# Substitutions in an antibody against 3-hydroxyacyl-CoA dehydrogenase

The surface this antibody covers on 3-hydroxyacyl-CoA dehydrogenase from Curtobacterium combines a proline-rich loop, short stretches of helix and an arginine-rich hairpin, with charged and hydrophobic side chains close together. All structures and binding outcomes here are predictions from modelled complexes, not measurements.

Target sequence: MAEQARRVGDVAGRVEPPRLTVVPPPNDVEETARALGLCVAEILTGAREVDSIARWITDEVHRHLQQRAAIASRSRQLGGRSRARALLRVGSVIVCRPADGVAEATVIVHTRSHARAVAMRLEERQGRWRATAVGVL

Starting antibody Fv: VH: EVKLEESGGGLVQPGGSMKLSCVASGITFSDYFMSWVRQSPEKGLEWVAEILKKAKSYATHYAASVKGRFTISRDDSKSSVYLQMNNLRPEDTGIYYCTTEKYDENYFKYWGQGTSLTVSS VL: DIVLTQSPASLAVSLGQRATISCRASESANEFGTYTMNWFQQRPGQPPKLLIYAISKLASGVPARFSGSGSGTDFSLNIHPMEEDDTAMYFCQQDGLDSITFGGGTKLEIK

Folding the sequences together gives this model.
């Protein structure tokens, strides 16, 4: 569109009037999703206990992750020493907000050889986001 | 009215033991995570330990400064949380508060008045 | 663990003026889930009381002269105008995935 709005500086120092800007809070849902996605991946490698994120997940998610961690631990025992540390890194994070106080996120977590997707639903209460569903692909 | 009442503090010599108790009323205790937070003039407020609820397998977590020496436990039938403290050191001196956390509430919403512990040789 | 460093340790402010208390977190690389910053007020002889949660939101019953702000590793609590009832210790507290820690505290008093 025709933006020929002249700068305030050219005309008596005019600058386009400041608009009301909503500064996002430092702890927005994308940052929470990124952190939880990494934590979930670490739980499945055995580097992190599920209980360390208990305040950030519902009881159902907690039970689900405990089951997934037990399966992953059994697989590592079959492969020898189960405590090998994986180098994990978050790649991309995709967040949509289908409703106020609700977010759906996908976090891509990389190892040296492959990537894993952590999908989650988050709900906000009292300024804190919690995962209410988690899936690992 | 929510009420948390700590008890069991006192004077103890280094290397000694003490057990703190906190009784809650006015809440559905079994729905809450419970924590101990202590306060001293030198270090201010310091989170000490937490115990989760039954659905989280009563999992416990400890500050590094107390791990291996302190044990948090709870009895939901008595609406009570406990802190067993062994091998006490002078730096454990302070006021010990019990406090709460629940899914749909702010962290540390309810506090007791505290119970005083002095570890002095 | 994340160390929270408050400054100043002690502050005297005249009635009606602005008090500003700073809280700096030791690590930004471990910010996953650690951006929840809270502030507690503790009057003499009382337990701590929640003042600000989620960086900038007022707890129930807290007057609007209190405000919180910040991002990254730097956070602040503002009190304007300063009133006599505001004489207290103030603590920042971070609520992250890996830890719960408090700042060292700031004593605020009337000048």
């Amino acid at each position: 569109m025709a933006e020929q709005a002249r700068r305030v500086g050219d005309v008596a120092g005019r600058v386009e009037p400041p608009r009301l800007t909503v500064v996002p809070p430092p702890n927005d849902v994308e940052e929470t999703a990124r952190a939880l996605g990494l934590c979930v991946a670490e739980i499945l490698t055995g580097a992190r206990e599920v209980d360390s994120i208990a305040r950030w997940i519902t009881d159902e998610v907690h039970r689900h992750l405990q089951q997934r961690a037990a399966i992953a631990s059994r697989s590592r025992q079959l492969g020898g020493r189960s405590r090998a540390r994986a180098l994990l890194r978050v790649g991309s994070v995709i967040v949509c907000r289908p409703a106020d106080g609700v977010a759906e996120a996908t976090v891509i977590v990389h190892t040296r050889s492959h990537a894993r997707a952590v999908a989650m639903r988050l709900e906000e209460r009292q300024g804190r986001w919690r995962a209410t569903a988690v899936g690992v692909l | 009215e929510v009420k948390l009442e700590e008890s069991g503090g006192g004077l103890v010599q280094p290397g000694g033991s003490m057990k703190l108790s906190c009784v809650a009323s006015g809440i559905t205790f079994s729905d809450y995570f419970m924590s101990w937070v202590r306060q001293s003039p030198e270090k201010g407020l310091e989170w000490v330990a937490e115990i989760l609820k039954k659905a989280k397998s009563y999992a416990t977590h400890y500050a590094a400064s107390v791990k291996g020496r302190f044990t948090i436990s709870r009895d939901d039938s008595k609406s009570s949380v406990y802190l067993q403290m062994n091998n006490l050191r002078p730096e454990d001196t302070g006021i010990y508060y019990c406090t709460t956390e629940k899914y749909d509430e702010n962290y540390f919403k309810y506090w007791g008045q505290g119970t005083s512990l002095t570890v002095s040789s | 663990d994340i160390v929270l460093t408050q400054s100043p340790a002690s502050l005297a402010v005249s009635l009606g003026q602005r008090a500003t208390i700073s809280c700096r977190a030791s690590e930004s690389a471990n910010e996953f889930g650690t951006y929840t910053m809270n502030w507690f007020q503790q009057r003499p002889g009382q337990p701590p009381k929640l003042l600000i949660y989620a960086i900038s939101k007022l707890a129930s019953g807290v007057p609007a002269r209190f405000s919180g702000s910040g991002s990254g590793t730097d956070f602040s609590l503002n009190i304007h105008p300063m009133e006599e009832d505001d004489t207290a210790m103030y603590f920042c507290q971070q609520d992250g995935l890996d830890s719960i820690t408090f700042g060292g505290g700031t004593k605020l008093e009337i000048k």

Antibody residues are marked HC (heavy chain) or LC (light chain), and unmarked residues belong to the target. Numbering is sequential along each chain. Each candidate is made from, and compared with, the best design so far, called the parent.

## HC Tyr103→Gln, LC Phe32→Trp, LC Gly33→Asn and LC Leu97→Met

HC Tyr103 packs against Arg125 and Arg130. LC Phe32 rests on Ala35, LC Gly33 grazes Glu31 and Ala35, and LC Leu97 meets Ala35, Leu36, Ile53 and Trp56. Do these substitutions sacrifice binding strength?

Prediction: Yes, a great deal, so the parent stays.

The candidate has no reliable pose from which to read contacts. Losing an aromatic ring while reshaping a hydrophobic patch may be too disruptive, but no single substitution can be blamed.

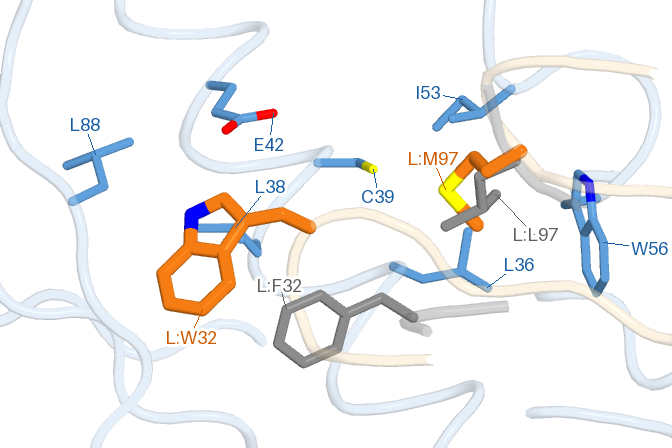
LC Leu97→Met and LC Phe32→Trp, laid onto the parent's pose near Leu36, Leu38, Ile53 and Trp56, with old side chains gray, new ones orange and target residues blue. Here and below, any dashes link polar atoms that lie close in one sampled model; a bond that most other predictions lack is treated as absent in the text.

## HC Lys53→Asn

HC Lys53, in CDR-H2, forms a salt bridge with Asp59. What affinity change is expected?

Prediction: A large decrease, and the substitution is dropped.

The antibody cannot be placed with confidence. Asparagine is shorter and neutral, so the lost charge pair is the likely cause.

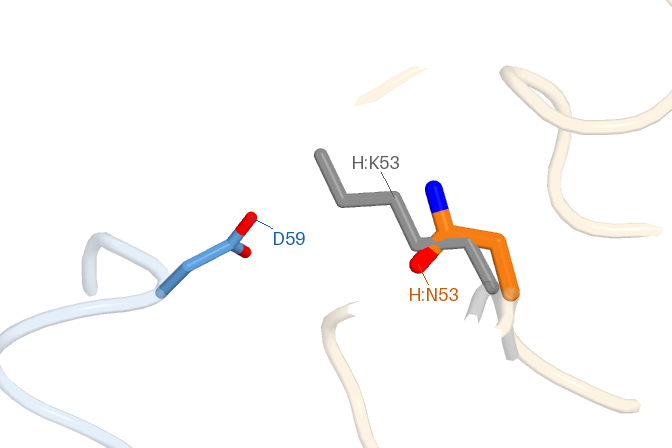
HC Lys53→Asn beside Asp59.

## HC Asn106→Asp

HC Asn106, in CDR-H3, only brushes Gln126. In short, what is the expected effect on binding?

Prediction: Binding is expected to diminish sharply, so the parent stays.

No dependable pose emerges. The added charge might disturb a loop that is already acidic, but such a faint contact does not explain the loss.

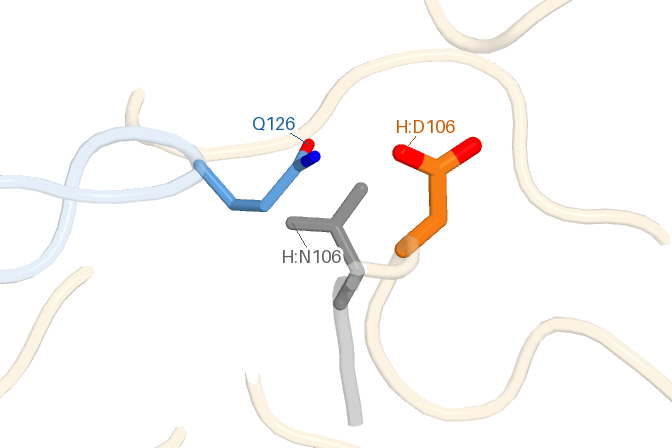
HC Asn106→Asp beside Gln126.

## HC Tyr103→Phe, LC Thr36→Asn and LC Tyr53→Thr

HC Tyr103 lies against Arg125 and Arg130, LC Thr36 grazes Asn27, and the framework residue LC Tyr53 packs against Gln126. Is binding strength sacrificed?

Prediction: No, strength improves, and this becomes the parent.

HC Phe103 keeps both arginine contacts, and LC Asn36 reaches Arg128. LC Thr53 only skims Gln126 and Arg128, while HC Lys56 loses its hydrogen bond to the Thr58 backbone. The added packing on Arg128 may help, though the three substitutions share the credit.

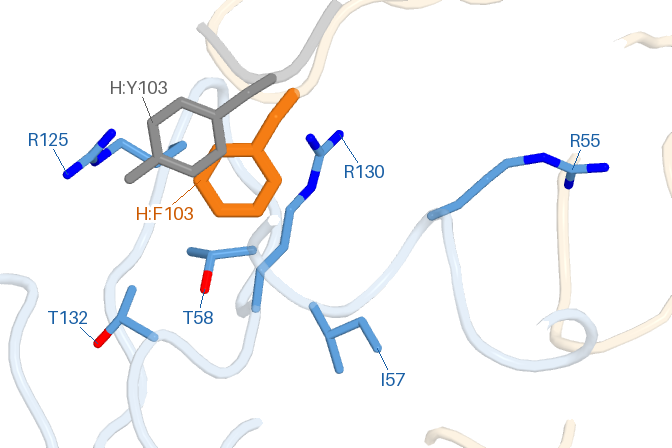
HC Tyr103→Phe near Arg125 and Arg130, with the earlier antibody laid onto the new pose.

## HC Ser57→Asn and LC Thr34→Ile

HC Ser57 hydrogen-bonds to Gln66, while LC Thr34, in CDR-L1, has no lasting target contact. What is the expected affinity change?

Prediction: An increase, and both substitutions are carried forward.

LC Ile34 packs against Glu31, Thr32, Ala35 and Trp56, whereas HC Asn57 lightly touches Asp51, His62 and Gln66. The pose shifts, and HC Phe103 gains Arg128 and Trp129. Covering a partly hydrophobic patch with isoleucine is a plausible benefit, though it is not tested alone.

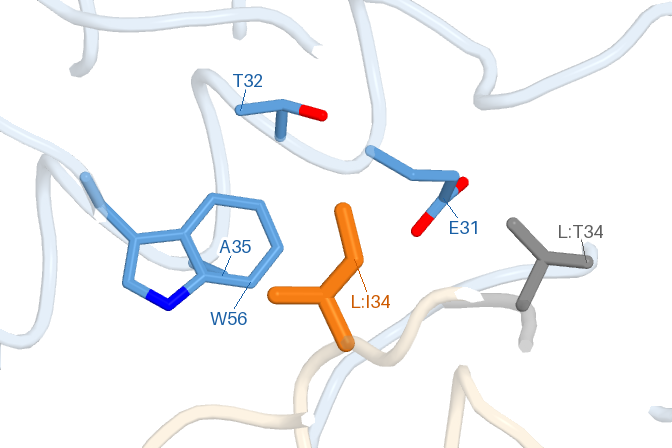
LC Thr34→Ile near Glu31, Thr32, Ala35 and Trp56, with the earlier antibody laid onto the new pose.

## HC Phe103→Tyr and LC Ala54→Leu

HC Phe103 sits against Arg125, Arg128, Trp129 and Arg130, and LC Ala54, in CDR-L2, against Gly127. Briefly, how should binding respond?

Prediction: It should diminish greatly, so neither substitution is kept.

In a shifted pose, HC Tyr103 gains Thr58 and a backbone hydrogen bond to Arg130 but leaves Arg128 and Trp129. LC Leu54 touches Pro26, Asn27, Gly127 and Arg128, while HC Tyr107 loses its hydrogen bond to the Arg55 backbone. The extra bulk may push the antibody out of its better fit.

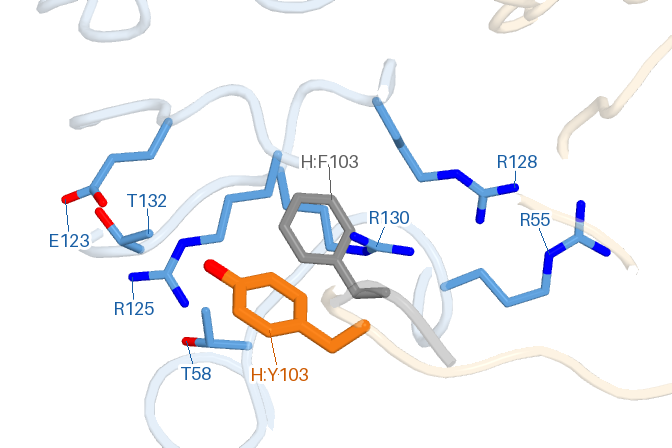
HC Phe103→Tyr among Thr58, Arg125, Arg128 and Arg130.

## LC Thr53→Val, LC Leu97→Trp and LC Asp98→Thr

LC Thr53 skims Gln126 and Arg128. In CDR-L3, LC Leu97 packs against Cys39 and Trp56, and LC Asp98 pairs with Arg48. Do these changes cost binding strength?

Prediction: Yes, strength falls, and the parent stays.

LC Val53 merely grazes Gln126, LC Trp97 meets Ala35, Leu36 and Trp56, and LC Thr98 makes no stable contact. HC Phe33 also leaves Arg55. The missing salt bridge and the bulky indole are both possible causes.

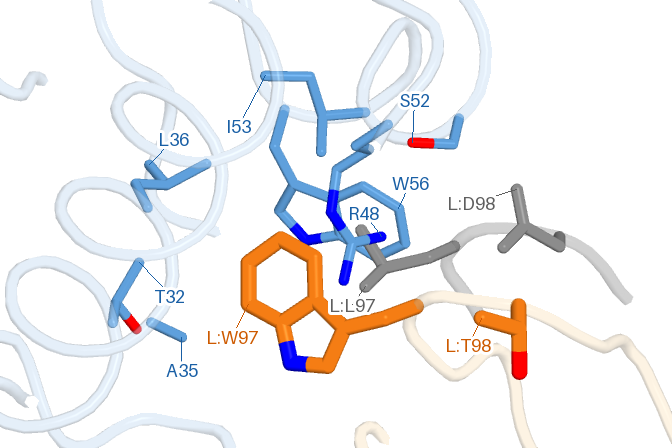
LC Leu97→Trp and LC Asp98→Thr near Ala35, Leu36, Arg48 and Trp56.

## HC Phe103→Tyr and LC Asn36→Thr

Both substitutions restore starting residues. HC Phe103 packs along the hairpin, while LC Asn36 hydrogen-bonds to Asn27 and rests on Arg128. Which way is affinity expected to move?

Prediction: Down, so both are dropped.

The pose shifts. HC Tyr103 again makes a backbone hydrogen bond to Arg130 and leaves Arg128 and Trp129. LC Thr36 keeps the Asn27 bond but also leaves Arg128, which suggests that packing on this arginine matters.

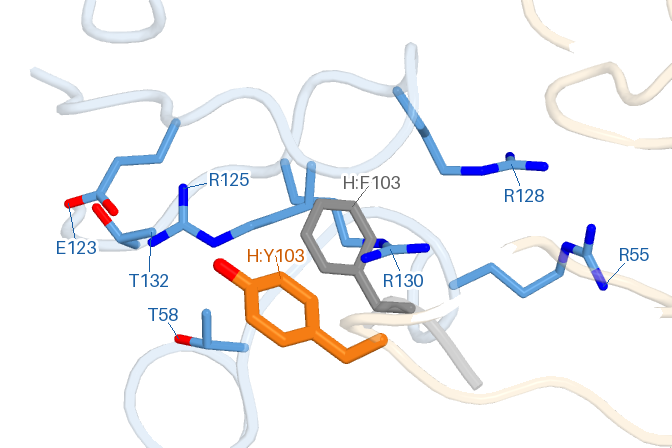
HC Phe103→Tyr near Arg125, Arg128 and Arg130.

## HC Lys109→Glu, LC Gly33→Glu, LC Thr53→Asn and LC Asp95→Leu

HC Lys109 has no steady contact, LC Gly33 grazes Ala35, and LC Thr53 skims Gln126 and Arg128. LC Asp95 forms a salt bridge with Arg128 in this parent. What is the expected effect?

Prediction: Binding is expected to strengthen, and all four are carried forward.

LC Asn53 hydrogen-bonds to Arg128 and the Gln126 backbone, and LC Leu95 brushes Arg55 and Trp56. Neither glutamate holds a contact. As the pose shifts, LC Phe32 gains Arg34, Ala35 and Val90, while HC Tyr107, LC Gly96 and LC Ile100 lose interactions with Arg55. The new hydrogen bonds and packing may outweigh these losses and the missing salt bridge.

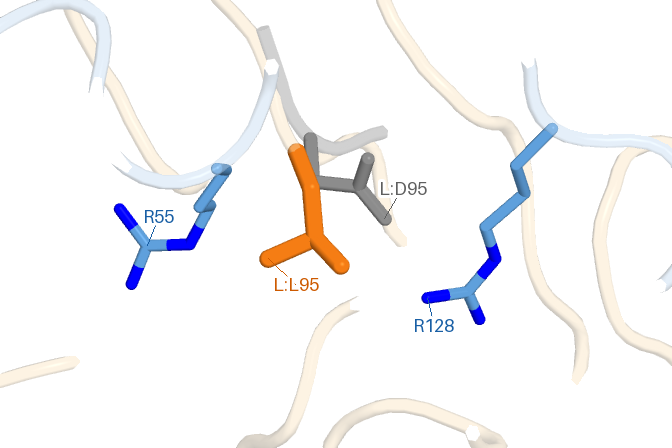
LC Asp95→Leu near Arg55 and Arg128.

## LC Leu95→Ile

LC Leu95, in CDR-L3, makes only glancing contact with Arg55 and Trp56. Does moving its branch point sacrifice binding strength?

Prediction: No, strength improves, giving a new parent.

LC Ile95 packs against Arg55. HC Tyr107 regains its hydrogen bond to the Arg55 backbone, HC Phe103 adds a backbone hydrogen bond to Arg128, and LC Asn36 packs against Asn27. Since the two side chains are isomers, shape is the likely explanation: branching nearer the backbone seems to fit this site better.

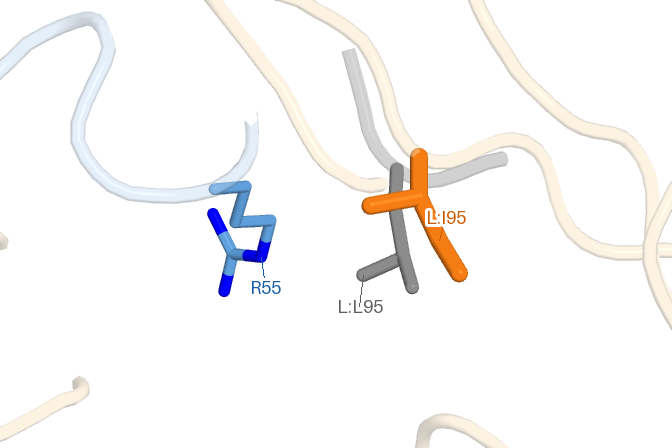
LC Leu95→Ile beside Arg55.

## HC Ala55→Arg and LC Phe32→Gln

HC Ala55 rests on Asp59, and LC Phe32 covers Arg34, Ala35, Leu38 and Val90. What affinity change is expected for this pair?

Prediction: None to speak of, so the parent stays.

HC Arg55 forms a salt bridge with Asp59 but approaches the like charge of Arg63. LC Gln32 keeps the helix contacts and loses Val90. Gains and losses may cancel.

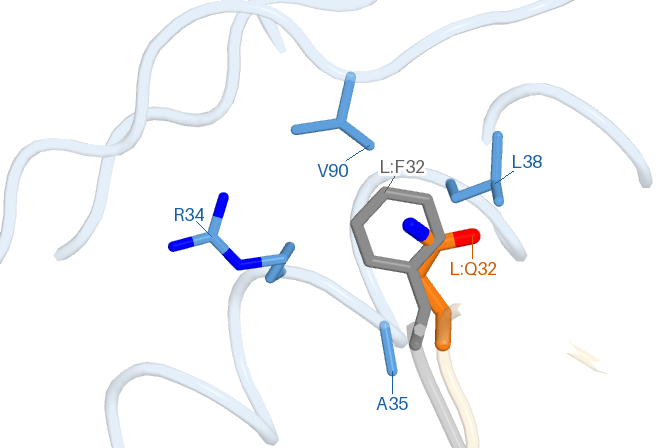
LC Phe32→Gln near Arg34, Ala35, Leu38 and Val90.

## HC Lys56→Asp, HC Phe103→Tyr, HC Asn106→Asp and LC Asn53→Tyr

HC Lys56 pairs with Asp59, packs against His62 and hydrogen-bonds to the Ala54 and Ile57 backbones. HC Phe103 lines the hairpin, HC Asn106 grazes Gln126 and Arg128, and LC Asn53 hydrogen-bonds to Arg128. Put briefly, what should happen to binding?

Prediction: It should weaken severely, and nothing is kept.

HC Asp56 puts a negative charge beside Asp59. HC Tyr103 leaves the hairpin for Ile57, Thr58 and Asp59, and LC Tyr53 trades its hydrogen bond for packing on Gln126. HC Asp106 gains a salt bridge with Arg128, evidently too little to compensate. The charge reversal is a likely contributor.

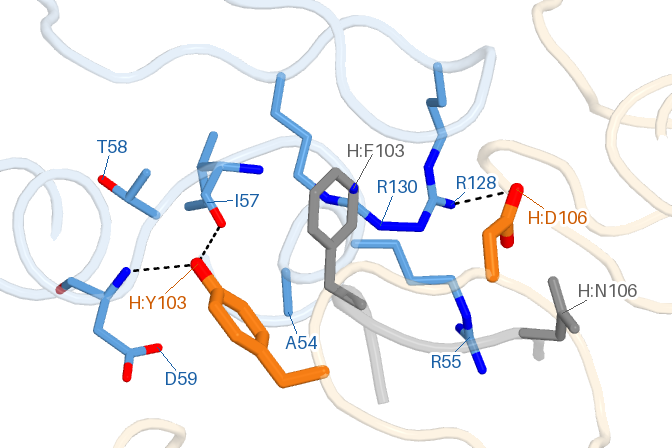
HC Phe103→Tyr and HC Asn106→Asp near Ile57, Thr58, Asp59 and Arg128, with the earlier antibody laid onto the new pose.

## HC Lys102→Glu and LC Leu97→Val

HC Lys102 just reaches Arg128, and LC Leu97 packs against Cys39 and Trp56. Is binding strength sacrificed here?

Prediction: No, strength is roughly preserved, and the parent stays.

HC Glu102 remains at the fringe of Arg128 without forming a salt bridge. LC Val97 exchanges Cys39 for Ser52 and keeps Trp56, so a smaller aliphatic residue appears tolerable.

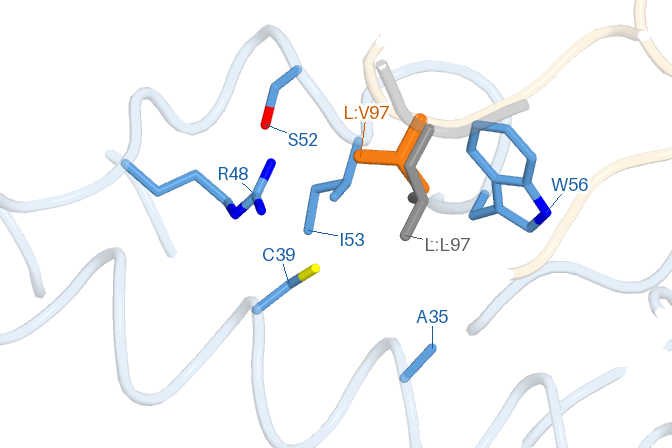
LC Leu97→Val near Cys39, Ser52 and Trp56.

## HC Phe33→Leu, HC Glu101→Phe, LC Leu97→Phe and LC Asp98→Asn

HC Phe33 rests on Ala54, and LC Leu97 on Cys39 and Trp56. HC Glu101 and LC Asp98 form salt bridges with Arg55 and Arg48, respectively. What is the expected affinity change?

Prediction: A large decrease, so the parent stays.

HC Leu33 loses contact, HC Phe101 packs against Arg55, and LC Asn98 hardly reaches Arg48. LC Phe97 adds Ala35 and Leu36, but HC Phe103 pulls away from Arg125 and Arg128. The added packing probably cannot replace the lost charge pairs.

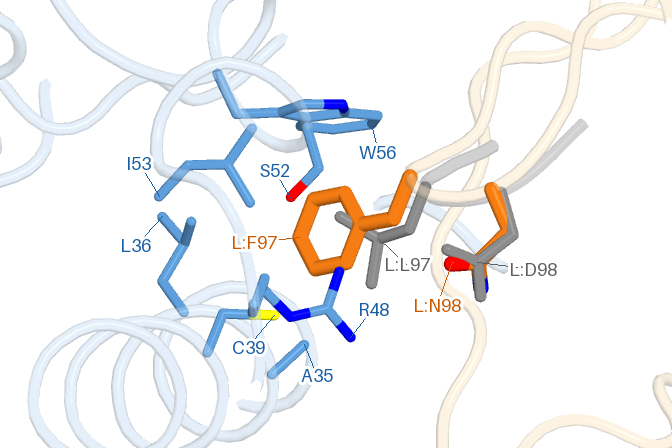
LC Leu97→Phe and LC Asp98→Asn near Ala35, Leu36, Cys39, Arg48 and Trp56.

## What this target wants from a binder

The best design comes from the LC Leu95→Ile candidate. It has a confidently modelled interface and is predicted to bind far better than the start. It carries HC Ser57→Asn, HC Tyr103→Phe, HC Lys109→Glu, LC Gly33→Glu, LC Thr34→Ile, LC Thr36→Asn, LC Tyr53→Asn and LC Asp95→Ile.

Its sequence: VH: EVKLEESGGGLVQPGGSMKLSCVASGITFSDYFMSWVRQSPEKGLEWVAEILKKAKNYATHYAASVKGRFTISRDDSKSSVYLQMNNLRPEDTGIYYCTTEKFDENYFEYWGQGTSLTVSS VL: DIVLTQSPASLAVSLGQRATISCRASESANEFEIYNMNWFQQRPGQPPKLLINAISKLASGVPARFSGSGSGTDFSLNIHPMEEDDTAMYFCQQIGLDSITFGGGTKLEIK

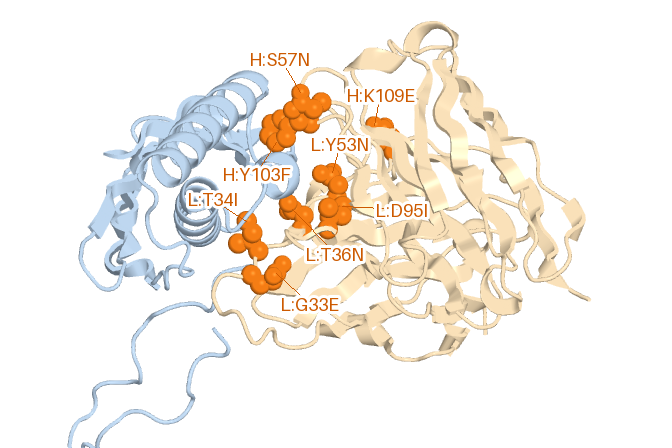
The whole final complex, with the target pale blue, the antibody pale orange and side chains that differ from the start as orange spheres.

The predictions favor matched charges: HC Lys53 and HC Lys56 at Asp59, HC Glu50 and HC Glu101 at Arg55, and LC Asp98 at Arg48. They also favor packing and hydrogen bonds around the arginines, with LC Ile95 and HC Tyr107 on Arg55, HC Phe103 along the hairpin, and LC Asn36 and LC Asn53 at Arg128. Near Trp56, the preferred side chains are aliphatic: LC Ile34 and either leucine or valine at LC 97.

The predictions argue against removing the lysines that face Asp59, neutralizing LC Asp98, or placing aspartate at HC 106. Candidates with added bulk at LC 54, an aromatic ring at LC 97 or tyrosine restored at HC 103 also fare worse. Only HC Lys53→Asn, HC Asn106→Asp and LC Leu95→Ile are tested alone, so the other preferences are less certain.